Substitutions in a minibinder against an SMP-30/gluconolactonase/LRE family protein

Our target is an SMP-30/gluconolactonase/LRE family protein from Chloroflexota: MDELEHVLAVQDELGEGPVWDAAGQVLYWVDIERGLIHQFHPSSGAHRVMKVGKKVGSLALRESGGMVLATEAGFAFWNEGEQGLRFIGDPEAHKPHTRFNDGAADRLGRFWAGTMGDSYSNHLYRLDPDLSIHVMESGIDISNGIGWSPDNRVMYYTDSSPGIIYAYDFDLESGEISNRRVWVERSGRPGVPDGLTVDCEGFVWSACWDGWCVERYDPQGKLERTIQMPVPRPTSVMFGGPDLNVLYITSARTGLSEAVLSQSPLSGDLFCLQPGVKGLPEPRFAG

Our starting design is a helical minibinder of 92 residues: MAVSEEELRRQVLELVGGTKDPEARAEAQEEGLILLQHRLFILEFLKRSKHPKSQALYKAYLRMSPEEQIGIVLAVVAKIIAAAEARVRARR

Predicted complex (target, then binder):
Amino acid sequence: MDELEHVLAVQDELGEGPVWDAAGQVLYWVDIERGLIHQFHPSSGAHRVMKVGKKVGSLALRESGGMVLATEAGFAFWNEGEQGLRFIGDPEAHKPHTRFNDGAADRLGRFWAGTMGDSYSNHLYRLDPDLSIHVMESGIDISNGIGWSPDNRVMYYTDSSPGIIYAYDFDLESGEISNRRVWVERSGRPGVPDGLTVDCEGFVWSACWDGWCVERYDPQGKLERTIQMPVPRPTSVMFGGPDLNVLYITSARTGLSEAVLSQSPLSGDLFCLQPGVKGLPEPRFAG
Amino acid sequence: MAVSEEELRRQVLELVGGTKDPEARAEAQEEGLILLQHRLFILEFLKRSKHPKSQALYKAYLRMSPEEQIGIVLAVVAKIIAAAEARVRARR
């Protein structure tokens, strides 16, 4: 049964970037604006927060342990505990108004993340396991959700402000993308696409910022299903649970007036549902 | 008596209709109607939720009279109108 649940009353300013650790049975996500990483164990209900001290747009777990982060100061490693950030590089160090936003690891362990802050002049970057940084796309306004088809032949990528989810041909072995096309354009519907994830049937789940919903699209980009949300700004989605059959949904308070927040008091909280389909294992960064 | 969605929508539209600037009025109407569109879903979600925060919010809602429930929505719409008027002024 597809019944939405209220999971945690965390009141994130900008909850984002959920990642499921199947080995630990843990959901991680960030509050970008507060510079926090959440850790939640659904089986026990245990929840704790790590203070990073910089805005973190997204994360991936590392095969070697710890995390790689896309931060406002570039890519960095993060180890749970006392180590702090260990910076890798900032391809946009010369740009005072940009930061990284959403990102994800591909199935050969490269970490992809894009930027925002320079109207239609932002980029999608790929961080390879050797720690080299590559520009993969340009001309983006608000870089957001990214994911790959189960067979790794398609990469989906969101530019939020024009309301577009792109699809690319993807070559898993080389990490190259080609043949960009508009896959979904949300003309005439409220809100914009934010974070996304791909389920085991190859359908794309996209959270709709200011859309009060999460949408499910088939592999041809046809809207198949809409999950209504009790908050205006759902931000991202991730499958978790021991069978990958629980869809977790993050949300945001940032930018909402007190008037709107009073009528949507669960904004910034964590939600979930069991949608009747399973997700895919979340890959780790190989570097 | 429960507040009907049709009566609440009517009162919201009446309040927005008093807005003099047509651009501000159109913006306030859109935002106010979107909020109303989701209001019943939110209340039903709070009612059925097992989470203590949701249950407490629903109980607080149930303690309000129908007049109080209407008044809160209209106060929110009044703030939406004021914000729309401010945005329009800033663009001129």

The site takes in the target's N-terminal stretch from Glu3 to Ala9, Trp212, Gln228 to Pro230, and several residues between Ser257 and Phe271. The binder meets it mainly with helix 2, joined by the following loop and helices 3 and 4. All the structures and binding effects here are computed; none is measured. We compare each mutant with the working design, meaning the best so far.

We begin on helix 2 with His38 to Leu. The histidine rests against the target's Trp212 and hydrogen-bonds to its Gln228. Benchmarked against the starting design, this mutant ranks far lower for predicted binding, and we set it aside. It cannot be placed reliably on the target, so we can only suspect that leucine lacks the flat, polar group this spot prefers.

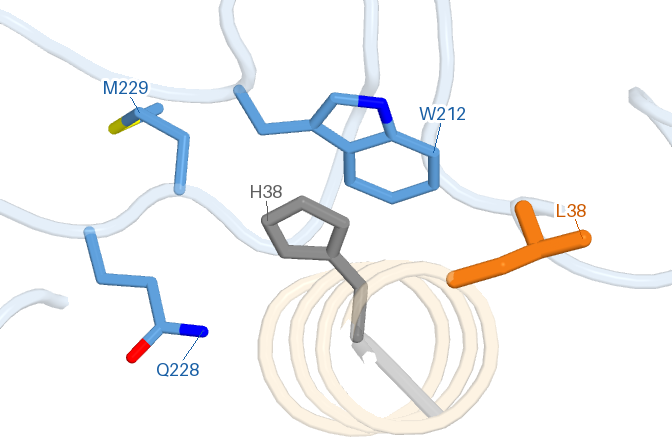
His38 to Leu, laid onto the earlier pose, with the old side chain gray, the new one orange, and target residues Trp212, Gln228 and Met229 blue. Dashes in these pictures mark polar contacts in a single prediction; a bond that most other predictions lack is treated as absent in the text.

One turn back, Leu35 to Phe changes a residue touching the target's Gln263. The substitution leaves predicted affinity about the same, so leucine stays. Phenylalanine still touches Gln263, and its extra bulk apparently buys nothing. Notice that the binder's His38 loses its hydrogen bond here, which suggests that bond is dispensable.

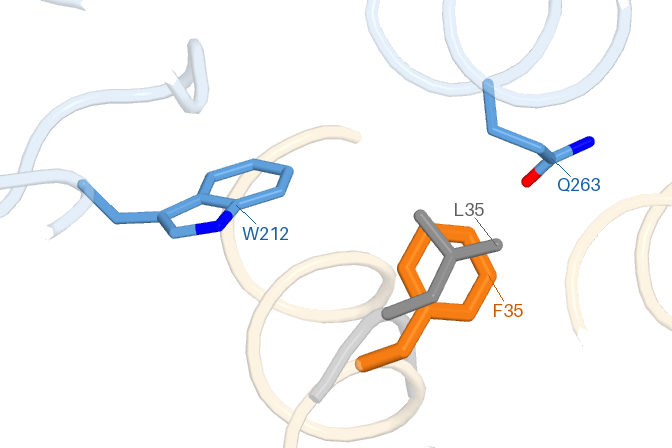
Leu35 to Phe, beside target residues Trp212 and Gln263.

Next we pair Phe41 to Leu with Leu57 to Met. Phe41, on helix 2, covers the target's Gln228, Met229 and Pro230; Leu57, on helix 3, touches its Pro265. Once both are introduced, the design becomes a much weaker binder in prediction, and we keep neither. Leu41 reaches only Gln228. Met57 adds the target's Leu266, while the binder's Lys53 loses contacts. Losing the broad ring is a plausible cause, but we cannot separate the substitutions.

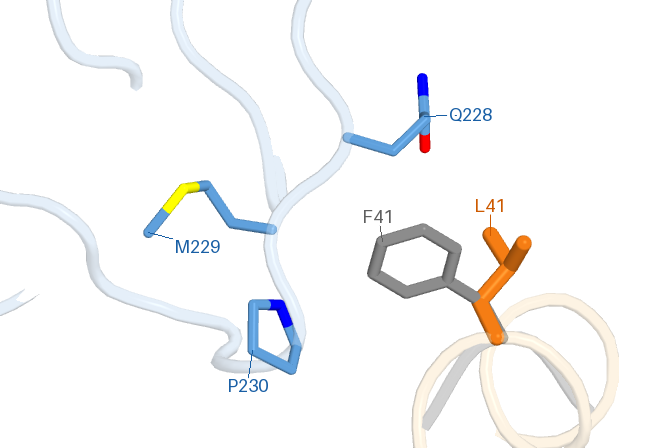
Phe41 to Leu, with target residues Gln228, Met229 and Pro230.

Now take Phe45 to Trp. This helix 2 ring sits among the target's Leu4, Glu5, His6, Pro230, Leu266 and Phe271. What the substitution produces is far weaker predicted binding, so phenylalanine stays. No dependable arrangement of the complex emerges; perhaps this particular design cannot accommodate the larger ring.

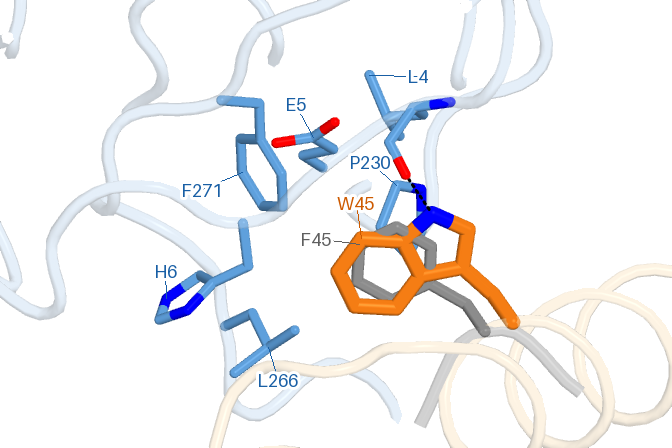
Phe45 to Trp, among target residues including Leu4, His6, Pro230 and Phe271.

Its neighbour leans on the target's Leu266, and here we try Leu46 to Ile. The mutant is expected to bind much as before, and we do not adopt it. Isoleucine only grazes Leu266, suggesting that close packing here matters little.

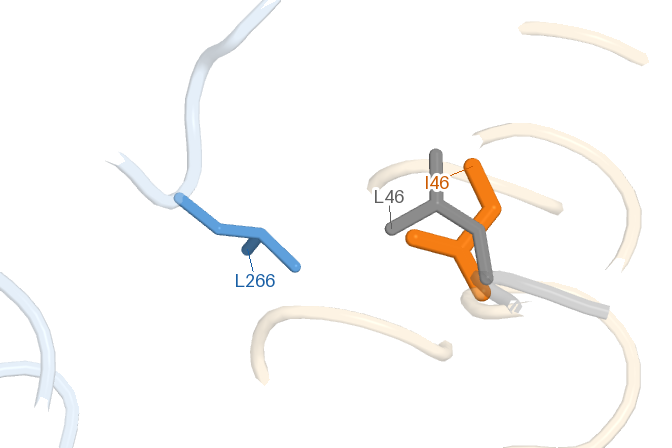
Leu46 to Ile, beside target residue Leu266.

His38 to Tyr with Phe41 to Ser alters the residues covering the target's Trp212 and Gln228 to Pro230. In the prediction, the change seems to hurt badly, and we drop it. Without a trustworthy pose, we have no contacts to read. Serine would remove much of the packing surface, though tyrosine may also fit poorly.

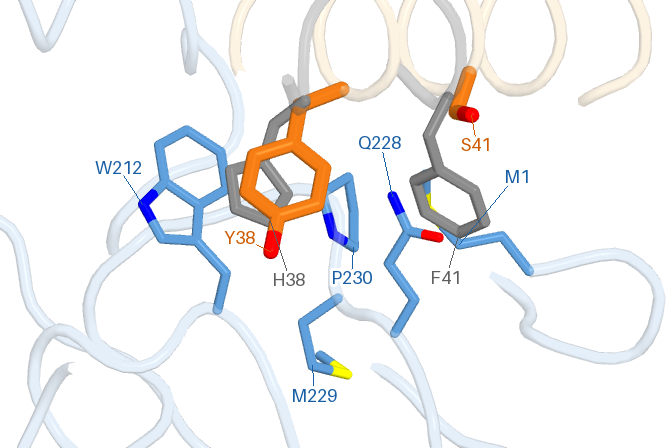
His38 to Tyr and Phe41 to Ser, with target residues Trp212, Gln228, Met229 and Pro230.

On helix 3, we combine Lys53 to Glu with Leu57 to His. The lysine touches the target's His6, Ala9 and Leu266, hydrogen-bonds to the Pro265 backbone and forms a salt bridge with Asp269; the leucine touches Pro265. Against the working design, this mutant ranks higher for predicted binding, and we carry both forward. Glu53 keeps only Ala9, and His57 stays on Pro265. Elsewhere, the binder's Ile42 gains the target's Gln263 and Ser264, and its His51 gains Val7, while its His38 loses the hydrogen bond and its Lys79 leaves Ala259. A subtle reseating may outweigh the losses, but neither substitution can take the credit alone.

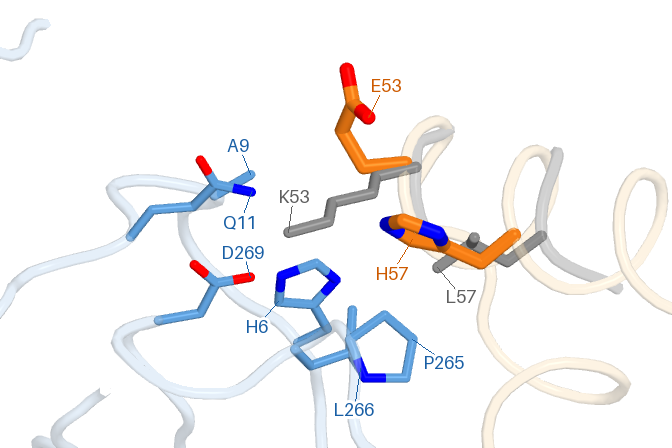
Lys53 to Glu and Leu57 to His, with target residues including His6, Ala9, Pro265 and Asp269.

Ser54 to His replaces a small helix 3 residue that hydrogen-bonds to the target's His6. The substitution severely compromises predicted affinity, so serine stays. His54 lies against the target's Leu266 instead, and the binder shifts. Helix 2 picks up contacts, but His51 and Glu53 let go of the target's His6, Val7 and Ala9. The ring is probably too large for serine's place.

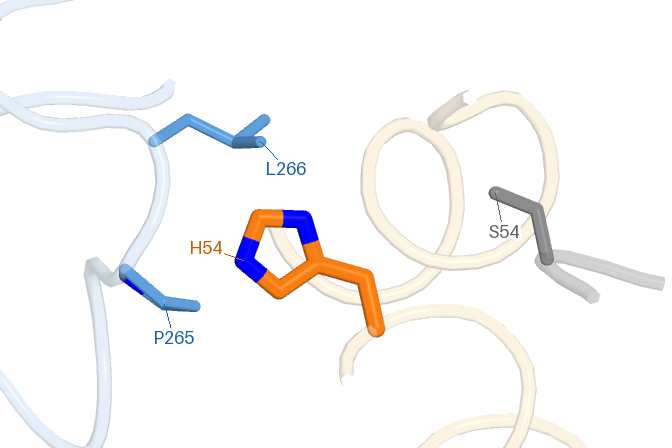
Ser54 to His, with the old binder laid onto the new pose, near target residues Pro265 and Leu266.

Over on helix 4, we try Val76 to Asn, where valine now touches the target's Ala259 and Val260. With asparagine introduced, the binder is predicted to be neither tighter nor weaker, and we retain valine. Asn76 keeps only Ala259, and the binder's Ile72 leaves Gln263. A new salt bridge from its Lys79 to the target's Glu258 may compensate.

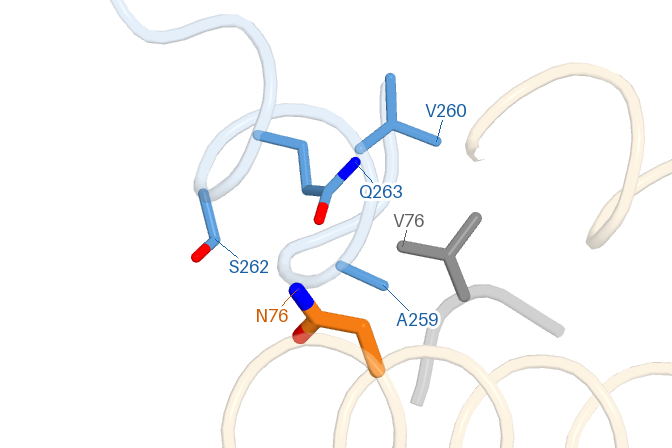
Val76 to Asn, with target residues Ala259, Val260, Ser262 and Gln263.

On the same helix, Ile72 to Val shortens a side chain lying against the target's Ser262 and Gln263. What this produces is weaker computed binding, so isoleucine stays. Valine scarcely reaches either residue, suggesting that the extra carbon supplies useful packing.

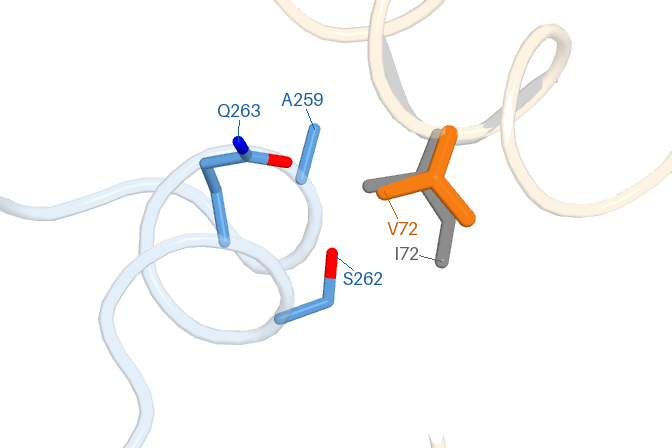
Ile72 to Val, with target residues Ala259, Ser262 and Gln263.

Further along, Lys79 to Glu reverses the charge of a residue resting on the target's Ser257. The binder is now expected to bind more readily, and Glu79 joins the working design. It hydrogen-bonds to Ser257, a likely source of the gain, since a carboxylate is a good acceptor.

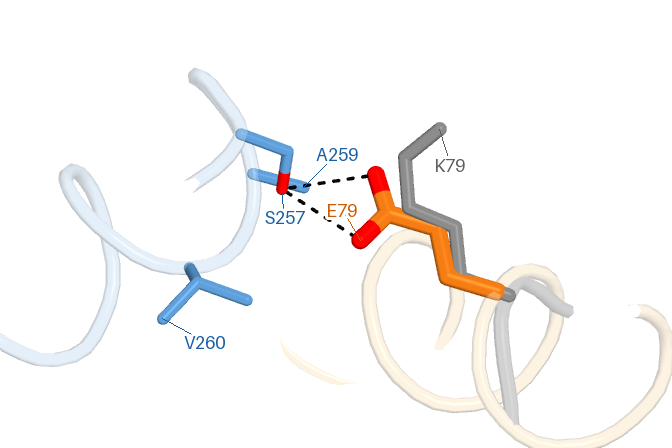
Lys79 to Glu, with target residues Ser257, Ala259 and Val260.

Back on helix 2 comes Arg48 to Thr. In the working design, arginine only brushes the target's Glu3. The change seems to do nothing to predicted binding, and we leave it behind. Threonine makes no lasting contact, so this position probably contributes little.

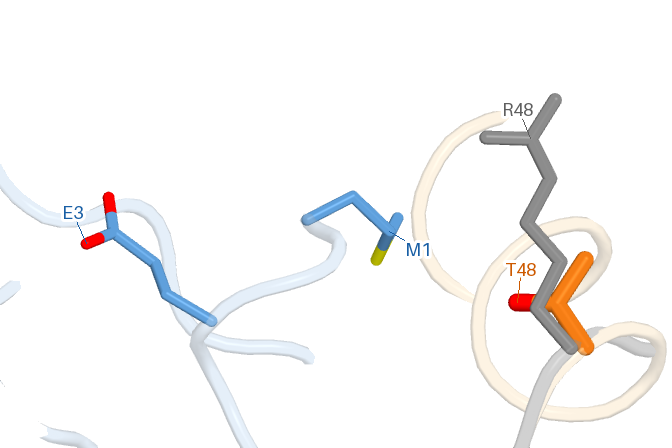
Arg48 to Thr, near target residues Met1 and Glu3.

Leu35 to Asn puts a polar group where leucine meets the target's Gln263. Compared with the working design, the mutant ranks higher for predicted binding, and we adopt it. Asn35 hydrogen-bonds to Gln263. The binder's Arg39 now bonds to that residue's backbone and, with Val76, packs against it, although Ile42 and Ile72 give up some contact. Pairing amide with amide seems to suit this spot better than either hydrophobic side chain does.

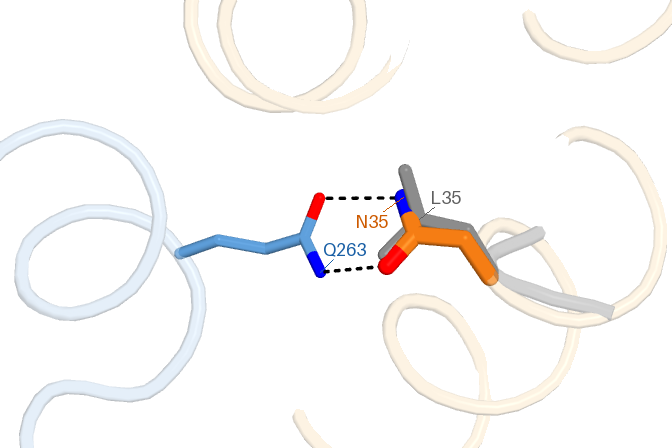
Leu35 to Asn, beside target residue Gln263.

Now consider His38 to Arg with Arg39 to His, at the residues engaging the target's Trp212 and Gln263, respectively. The pair leaves predicted affinity essentially unchanged and is not kept. Arg38 still lies on Trp212, perhaps because its flat, polar end can stand in for histidine. His39 touches Gln263, but positions 35 and 39 lose their hydrogen bonds; renewed packing there by the binder's Ile42 may offset that.

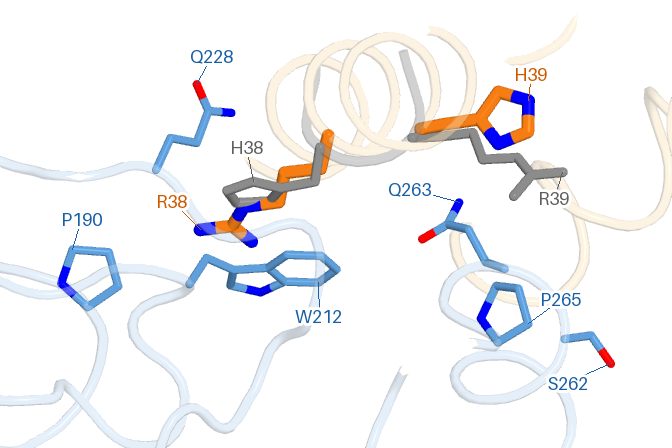
His38 to Arg and Arg39 to His, with target residues including Trp212, Gln228 and Gln263.

We return to Phe45 to Trp in the present working design, where phenylalanine still occupies the pocket around the target's Leu4, Pro230 and Phe271. Once tryptophan is in, modelled binding is neither tighter nor weaker, and phenylalanine stays. Tryptophan touches all the same residues. The substitutions adopted since the earlier attempt apparently make it tolerable, though the contacts do not show how.

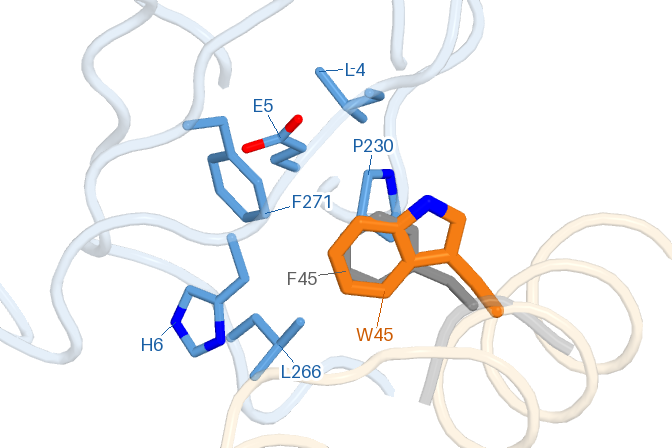
Phe45 to Trp, with target residues Leu4, Glu5, His6, Pro230, Leu266 and Phe271.

In the loop, His51 to Asn replaces a ring that touches the target's His6 and Val7 and hydrogen-bonds to the Val7 backbone. What we get is unaltered predicted binding, so histidine stays. Asparagine touches His6 and bonds to the backbone of both residues, plausibly doing the same job.

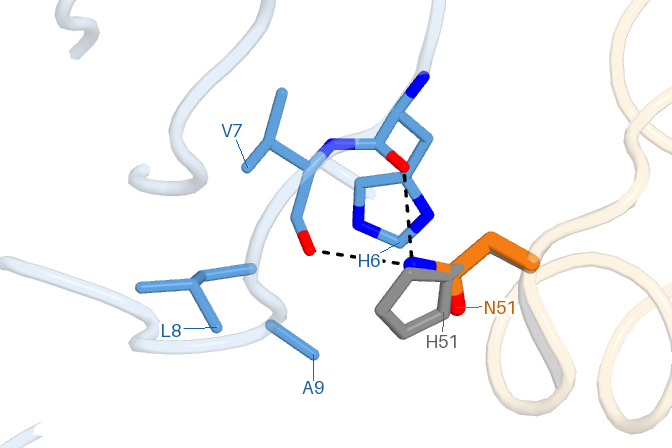
His51 to Asn, with target residues His6, Val7, Leu8 and Ala9.

The best design overall carries Leu35 to Asn, Lys53 to Glu, Leu57 to His and Lys79 to Glu. It ranks far above the start for predicted binding, with a confidently modelled interface. Here is its sequence: MAVSEEELRRQVLELVGGTKDPEARAEAQEEGLINLQHRLFILEFLKRSKHPESQAHYKAYLRMSPEEQIGIVLAVVAEIIAAAEARVRARR

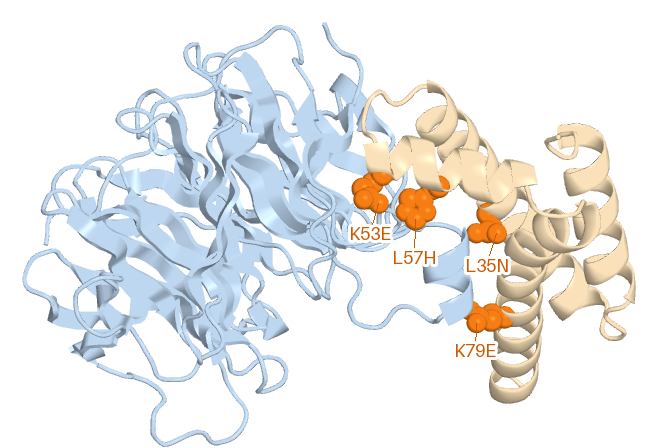
The final complex, with the target pale blue, the binder pale orange, and side chains that differ from the start as orange spheres.

So what does this target want? The predictions favor a core on helix 2: Phe41 across the target's Gln228 to Pro230, Phe45 in the neighbouring pocket, and a flat, polar group such as His38 against the target's Trp212. They also favor a small hydrogen-bonding Ser54 and the full reach of Ile72. Around these they prefer polar partners, Asn35 for the target's Gln263 and Glu79 for its Ser257, along with Glu53 and His57, tested only together.

Binder positions 46, 48, 51 and 76 tolerate the alternatives tried. The predictions argue against leucine at 38, histidine at 54 and valine at 72, and against removing the ring at 41, although that evidence comes from paired substitutions. Tryptophan at 45 is at best neutral, and its predicted cost depends on the rest of the binder.